User: The target is a DUF2971 domain-containing protein from Pseudomonadota.

Target sequence: MLIMTLDEVKTMHDQRQAILNPPEPDSFIWRYFPLDKFLSLLTSSQLFFAKASSFEDPFEGDYGEAAKQHIRDRYGDGQYLRDFNTFEFLREHTYISCWHENQHESDAMWKLYGNAIAVKAKFSSIQKLLSWSETEIKHSGRVNYIDYATEHVSVESSYIPYFFKRLSFAHEKEVRFLIQEHRYDWNAYPPSLPGKSAQLNINKNFEEIVLSPTMEPYVSRAIERVVRQAGVSITVRQSILLNNPVW

Starting minibinder: SDNEFTLKLKYKKDGKDESVTLTFPKDATLGQILKKAIKAAREIFGDDDEEHLELFKMLAFIAHEEIMRS

Advisor: Every structure and every effect on binding described here is a computed prediction, not a measurement.

User: What does Lys10Tyr/Lys26Val/Lys35Arg do to the binder?

Advisor: Lys10, in the binder's first strand, lies against target Ile3 and Thr5 and makes backbone hydrogen bonds with Met4 and Leu6. Binder loop residue Lys26 grazes target Tyr184, while Lys35, in the binder's first helix, has no regular partner.

The mutant comes out ahead in the prediction and becomes the current lead. Tyr10 and Val26 keep the old contacts, Arg35 forms a salt bridge with target Glu134, and binder Thr29 hydrogen-bonds to the same glutamate. That polar pairing plausibly helps, though the three substitutions share the credit.

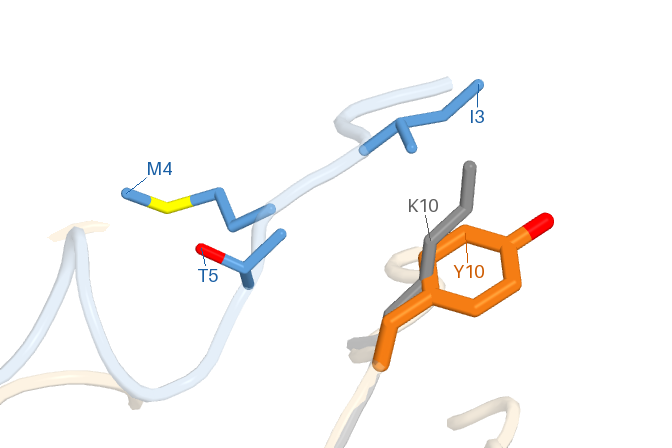
Lys10Tyr beside target Ile3, Met4 and Thr5, with the old side chain gray, the new one orange and target residues blue. Here and below, any dashes link polar atoms that lie close in one sampled model; some don't hold up in repeat predictions, and the text doesn't count them.

User: What about Phe45Lys/Leu55Asp/Ile62Gln?

Advisor: Phe45, in the first helix, touches target Leu6. In the second helix, Leu55 meets target Leu6, Lys10 and His13, and Ile62 meets target Met4 and Met12.

This is a far poorer predicted binder, with no reliable placement on the target. Putting charged or polar groups against a largely hydrophobic surface is the likely problem.

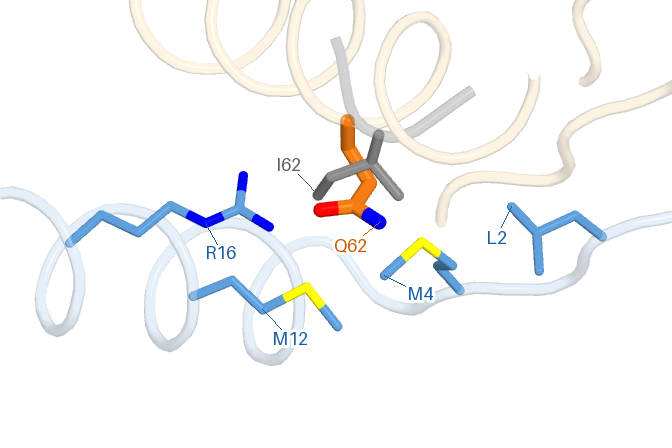
Ile62Gln with target Leu2, Met4, Met12 and Arg16.

User: And Phe5Leu/Tyr10Trp/Val26Tyr?

Advisor: On the binder's strand, Phe5 touches target Leu2, and Tyr10 covers target Ile3 and Thr5. Val26 only brushes target Tyr184.

The mutant falls behind in the prediction. Leu5 loses its contact, Trp10 keeps the backbone bonds but leaves target Ile3, and Tyr26 gains nothing. Reduced packing along the strand may contribute.

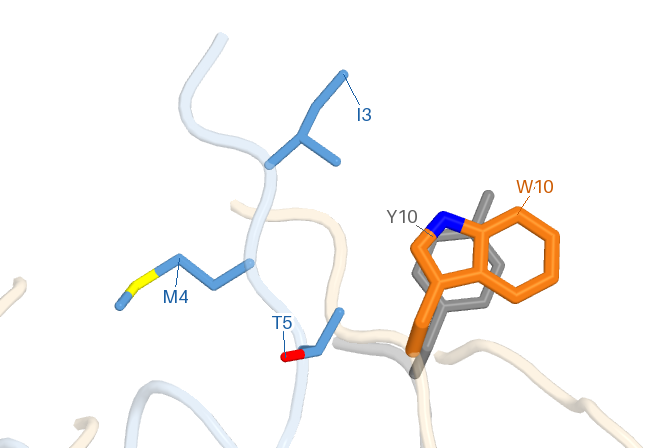
Tyr10Trp beside target Ile3, Met4 and Thr5.

User: How does Lys8Glu/Leu34Ser/Ala63Asn fare?

Advisor: Lys8 pairs its backbone with target Leu2 and Met4. Leu34, in the first helix, rests on target Trp132, and Ala63, in the second, just reaches target Leu2.

The combination is predicted to be damaging. All three positions keep their partners, but binder Gly31 loses its backbone bond to target Glu134, and contacts with target Leu2 and Tyr184 lapse elsewhere. Small, polar serine may support the first helix less well than leucine.

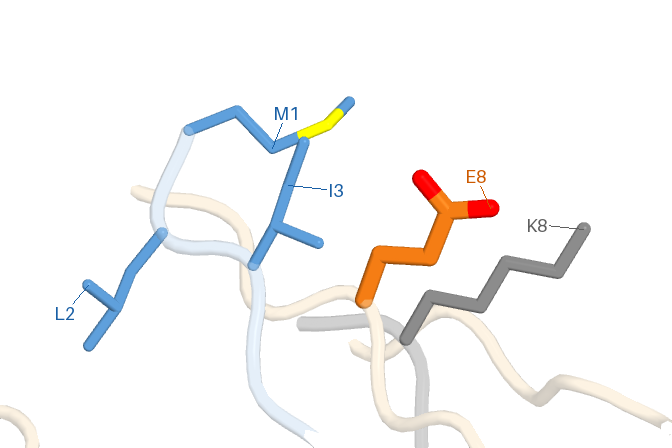
Lys8Glu beside target Met1, Leu2 and Ile3.

User: What happens with Asp27Thr/Met58Phe/Met68Leu?

Advisor: Loop residue Asp27 touches target Tyr184. Along the second helix, Met58 meets target Val9, His13 and Arg16, and Met68 meets target His182 and Trp186.

This is a better predicted binder and becomes the current lead. Thr27 keeps its partner, Phe58 lies against target Met12, His13 and Arg16, and Leu68 shifts to target Thr86 and Asp185. A rigid ring at binder position 58 may cover the target helix better than flexible methionine, although its effect is not isolated.

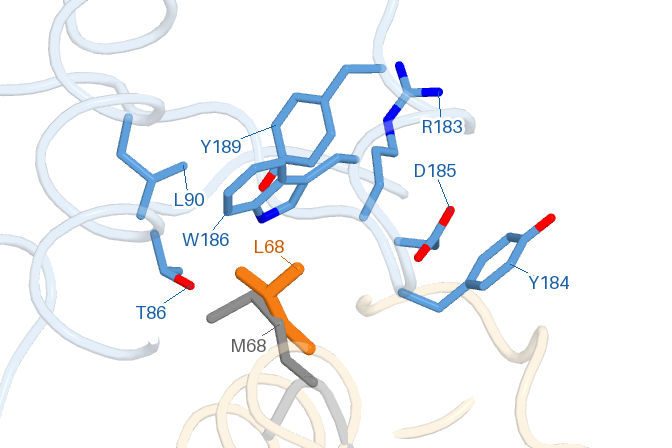
Met68Leu with target residues including Thr86, Asp185 and Trp186.

User: What about Leu30Ala/Phe45Lys/Arg69Asp?

Advisor: Leu30, in the first helix, touches target Trp132 and Ile137 and bonds to the Glu134 backbone. Phe45 touches target Leu6, and Arg69, near the binder's end, forms a salt bridge with target Asp83.

The prediction puts this mutant far behind. Ala30 scarcely reaches target Glu134, and Lys45 and Asp69 have no stable partners. Lost hydrophobic packing and a charge reversal near an acidic residue probably add up.

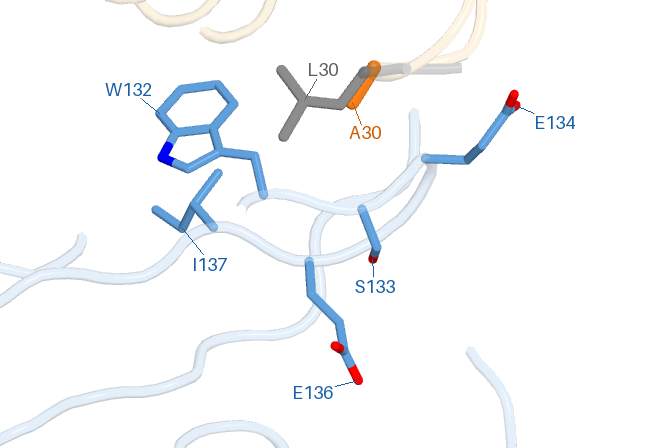
Leu30Ala with target Trp132, Glu134 and Ile137.

User: And Phe5Pro/Leu30Ile/Glu51Lys?

Advisor: Phe5 rests on target Leu2, and Leu30 on target Trp132 and Ile137. Glu51, in the second helix, pairs with target Lys10.

The substitutions are predicted to be tolerated, leaving the current lead in place. Pro5 and Lys51 lose their contacts, while Ile30 keeps the backbone bond and packs against target Glu134, Thr135 and His182. Either the lost contacts are dispensable or new ones, including binder His52 against target Leu6, compensate.

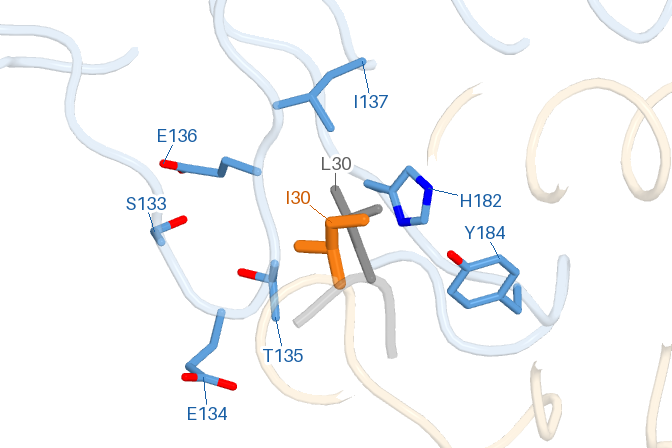
Leu30Ile with target Glu134, Thr135, Ile137 and His182.

User: What does Thr6Leu/Phe56Met/Phe61Leu do?

Advisor: Strand residue Thr6 touches target Met1 and bonds to the Leu2 backbone. In the second helix, Phe56 grazes target Leu6, and Phe61 meets target Ile137, Tyr159 and His182.

It comes out about level in the prediction and is not carried forward. Binder Leu6 keeps threonine's contacts, Met56 has no steady partner, and Leu61 touches target Trp132, Ile137 and Tyr159. Position 61 apparently does not need a ring.

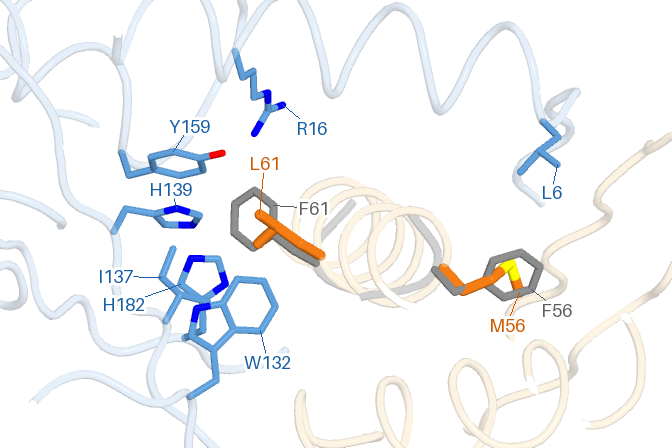
Phe61Leu and Phe56Met with target Leu6, Trp132, Ile137, Tyr159 and His182.

User: How about Phe45Ile/Phe58Leu/Phe61Tyr?

Advisor: Phe45 touches target Leu6; Phe58 covers target Met12, His13 and Arg16; Phe61 meets target Ile137, Tyr159 and His182.

The result is a poorer predicted binder. Leu58 keeps its partners, but Ile45 loses contact and Tyr61 retains only target Ile137. Binder Glu65 also loses its salt bridge to target Arg16, suggesting that the second helix sits less snugly.

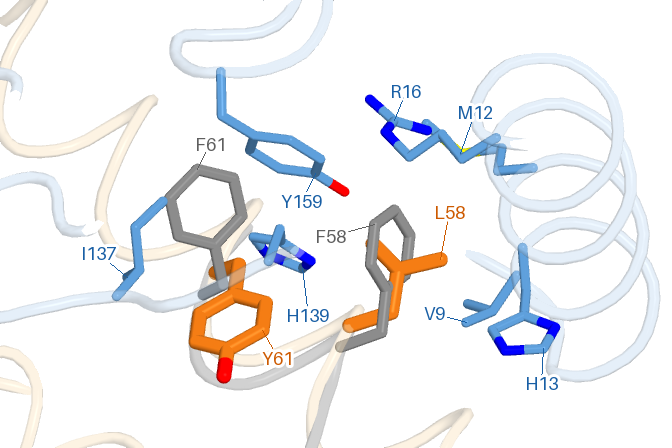
Phe61Tyr and Phe58Leu with target Met12, His13, Arg16, Ile137 and Tyr159.

User: And Phe5Leu/Tyr10Phe/Leu30Met?

Advisor: Phe5 contacts target Leu2, Tyr10 contacts target Ile3 and Thr5, and Leu30 contacts target Trp132 and Ile137.

This set is predicted to be damaging. Phe10 preserves tyrosine's contacts, Leu5 disengages, and Met30 leaves target Trp132. The tolerated Pro5/Ile30 mutant has similar losses, so these alone do not explain the result.

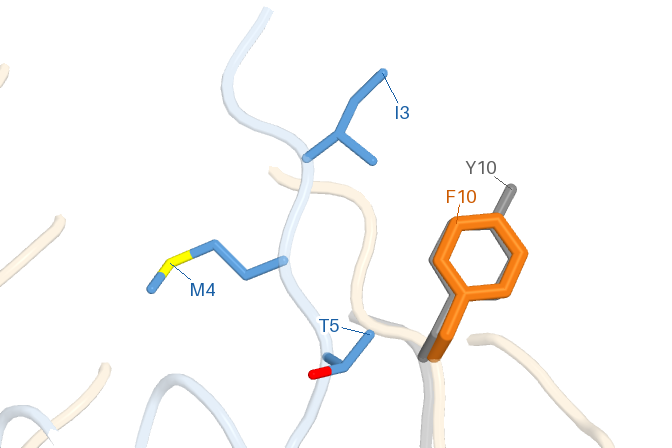
Tyr10Phe beside target Ile3, Met4 and Thr5.

User: What about Tyr10Lys/Phe58Met/Leu68Met, which restores three starting residues?

Advisor: Tyr10 lies over target Ile3 and Thr5, Phe58 over target Met12, His13 and Arg16, and Leu68 against target Thr86 and Asp185.

The reversion comes out behind in the prediction. Binder Lys10 keeps the same contacts, Met58 trades target Met12 for Val9, and Met68 has no lasting contact. At least one of the three replaced residues seems to matter, perhaps through firmer packing.

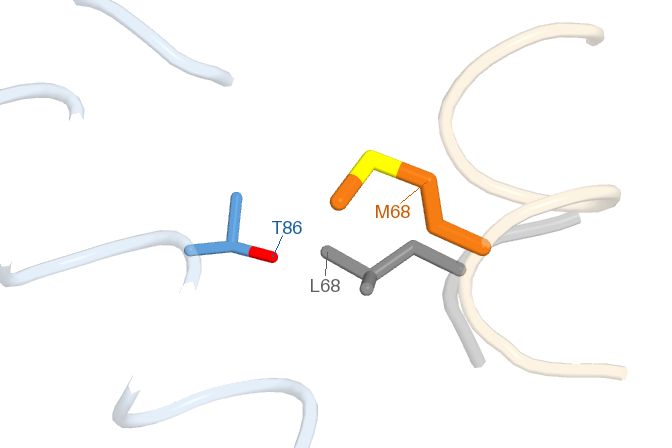
Leu68Met near target Thr86, with the old binder laid onto the new pose.

User: What happens with Leu7Ala/Leu34Met/Phe61Gln?

Advisor: Strand residue Leu7 touches target Leu2, Leu34 touches target Trp132, and Phe61 meets target Ile137, Tyr159 and His182.

The combination is predicted to be advantageous and becomes the current lead. Ala7 and Met34 keep their partners. Gln61 still lies against target Ile137 and adds a hydrogen bond to His139. Glutamine may suit this mixed surface by offering both a short carbon chain and a polar amide, though the other substitutions could contribute.

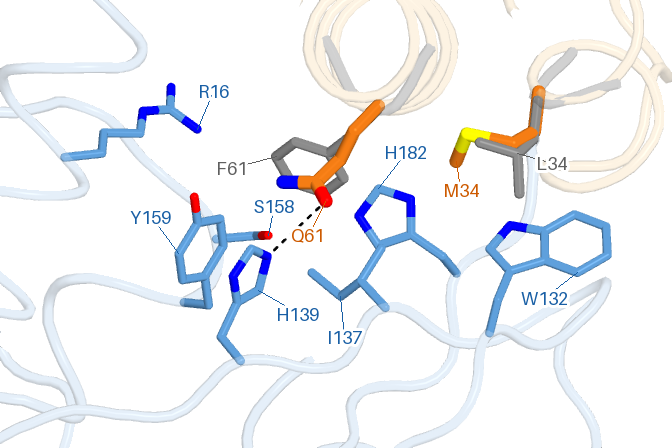
Phe61Gln and Leu34Met with target Trp132, Ile137, His139 and Tyr159.

User: And Thr27Asp/Glu51Gly/Glu54Met?

Advisor: Thr27 touches target Tyr184, and Glu51 pairs with target Lys10. Glu54, also in the second helix, has no regular target partner.

This mutant lands far behind in the prediction, and its bound position is uncertain. The starting design has Asp27, and the Lys51 mutant tolerates losing the salt bridge. Glycine may instead loosen the helix, but the cause is unresolved.

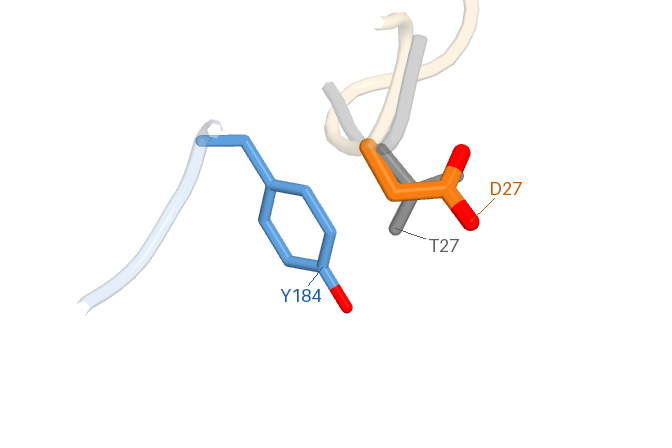
Thr27Asp near target Tyr184, with the mutant laid onto the earlier design's pose.

User: How does Thr6Asp/Glu50Leu/Leu53Ala fare?

Advisor: Thr6 touches target Met1 and pairs with the Leu2 backbone. Glu50 and Leu53, in the binder's second helix, make no consistent target contact.

It is a poorer predicted binder. Asp6 keeps its contacts and the other two gain none, but binder Ala7 and Leu9 lose packing against target Leu2 and Met4, respectively. Aspartate's low preference for strands, or altered packing within the binder, may be responsible.

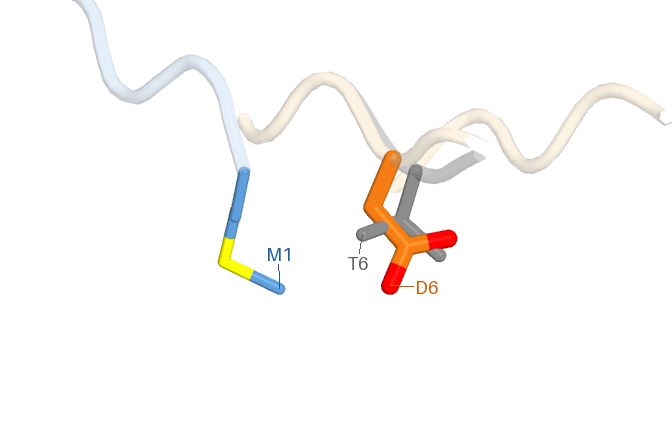
Thr6Asp beside target Met1.

User: What about Phe5Leu/Lys8Leu/Leu53Ala?

Advisor: Phe5 rests on target Leu2, Lys8 makes backbone bonds with target Leu2 and Met4, and Leu53 has no steady target partner.

The mutant trails the current lead in the prediction. Leu8 adds packing against target Met1 and Ile3, Leu5 loses its contact, and Ala53 gains none. Every mutant carrying Phe5Leu or Leu53Ala so far falls behind, making both suspect, although neither is tested alone.

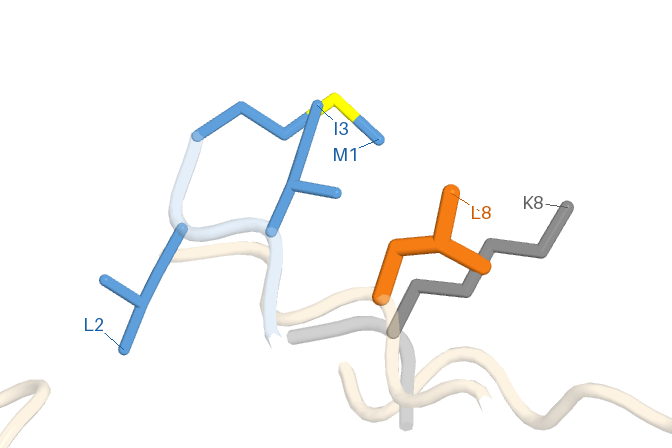
Lys8Leu beside target Met1, Leu2 and Ile3.

User: And Leu9Lys/Phe58Leu/Ile62Leu?

Advisor: Strand residue Leu9 nestles against target Met4, Thr5 and Leu6. Phe58 covers target Met12, His13 and Arg16, and Ile62 also touches target Met12.

These substitutions are predicted to be severely damaging, with no dependable bound arrangement. An earlier mutant with Leu58 still docks, so a charge at hydrophobic position 9 is a likelier cause, possibly compounded by the changed shape at 62.

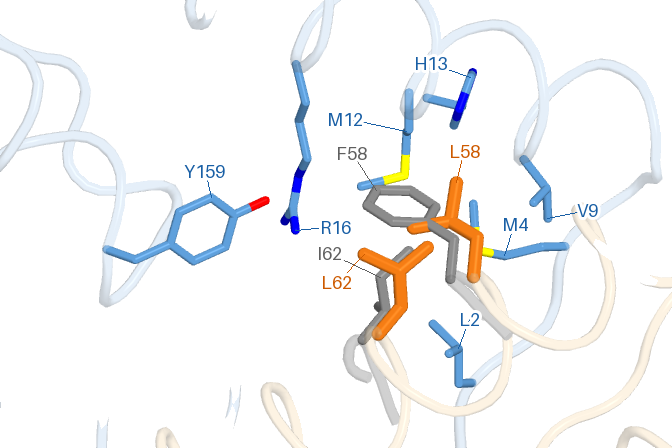
Phe58Leu and Ile62Leu with target Met4, Val9, Met12, His13 and Arg16.

User: What does Ala7Ile/Tyr10Leu/Leu30Met do?

Advisor: Ala7 touches target Leu2, Tyr10 covers target Ile3 and Thr5, and Leu30 meets target Ile137.

It comes out behind in the prediction. All three keep their partners, and Met30 adds target His182. Elsewhere, binder Thr27, Glu51 and His52 lose target Tyr184, Lys10 and Leu6, respectively, so the new shapes may shift the binder's seating.

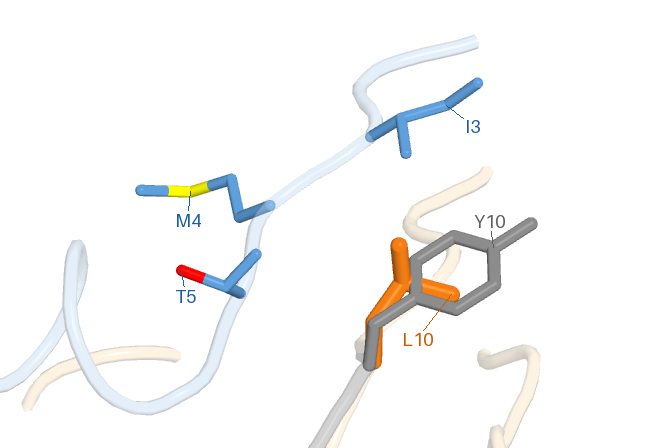
Tyr10Leu beside target Ile3, Met4 and Thr5.

User: Which design is best overall?

Advisor: The current lead, which combines Lys10Tyr/Lys26Val/Lys35Arg, Asp27Thr/Met58Phe/Met68Leu and Leu7Ala/Leu34Met/Phe61Gln. It is a far better predicted binder than the start, with a confidently modelled interface.

Final sequence: SDNEFTAKLYYKKDGKDESVTLTFPVTATLGQIMRKAIKAAREIFGDDDEEHLELFKFLAQIAHEEILRS

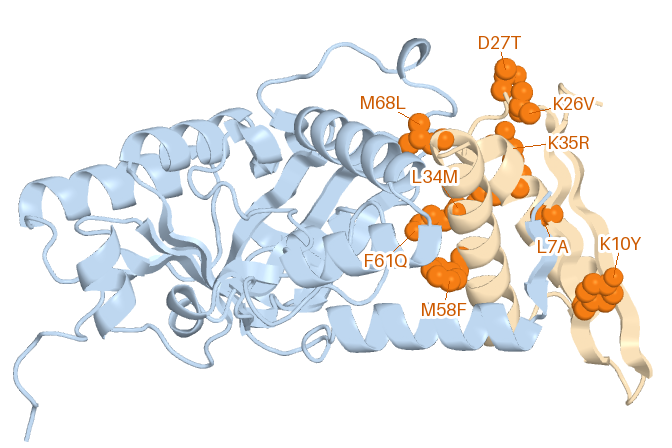
The final complex, with the target pale blue, the binder pale orange and side chains that differ from the start as orange spheres.

User: What does this target want from a binder?

Advisor: The predictions favor a strand whose positions 6, 8 and 10 pair with the backbone of target Leu2, Met4 and Leu6, with hydrophobic leucine at binder position 9 and tyrosine at 10. They also favor a nonpolar face of binder Leu55, Phe58, Leu59 and Ile62 against the target helix from Leu6 to Arg16. Toward target Ile137 and Trp132, they prefer leucine or isoleucine at binder position 30 and methionine or leucine at 34.

Around this packing, the favored design matches polar partners: binder Arg35 with target Glu134, Gln61 with target His139, His64 with target His182, Glu65 with target Arg16, and Arg69 with target Asp83 and Glu156. Binder Thr27 and Leu68 meet the target loop at Tyr184 and Asp185.

Because the substitutions come in groups, individual preferences remain inferences. The predictions most strongly disfavor combinations that put charge at binder positions 9, 45 or 55, shrink Leu30 while reversing the charge of Arg69, or place glycine at 51 in the second helix.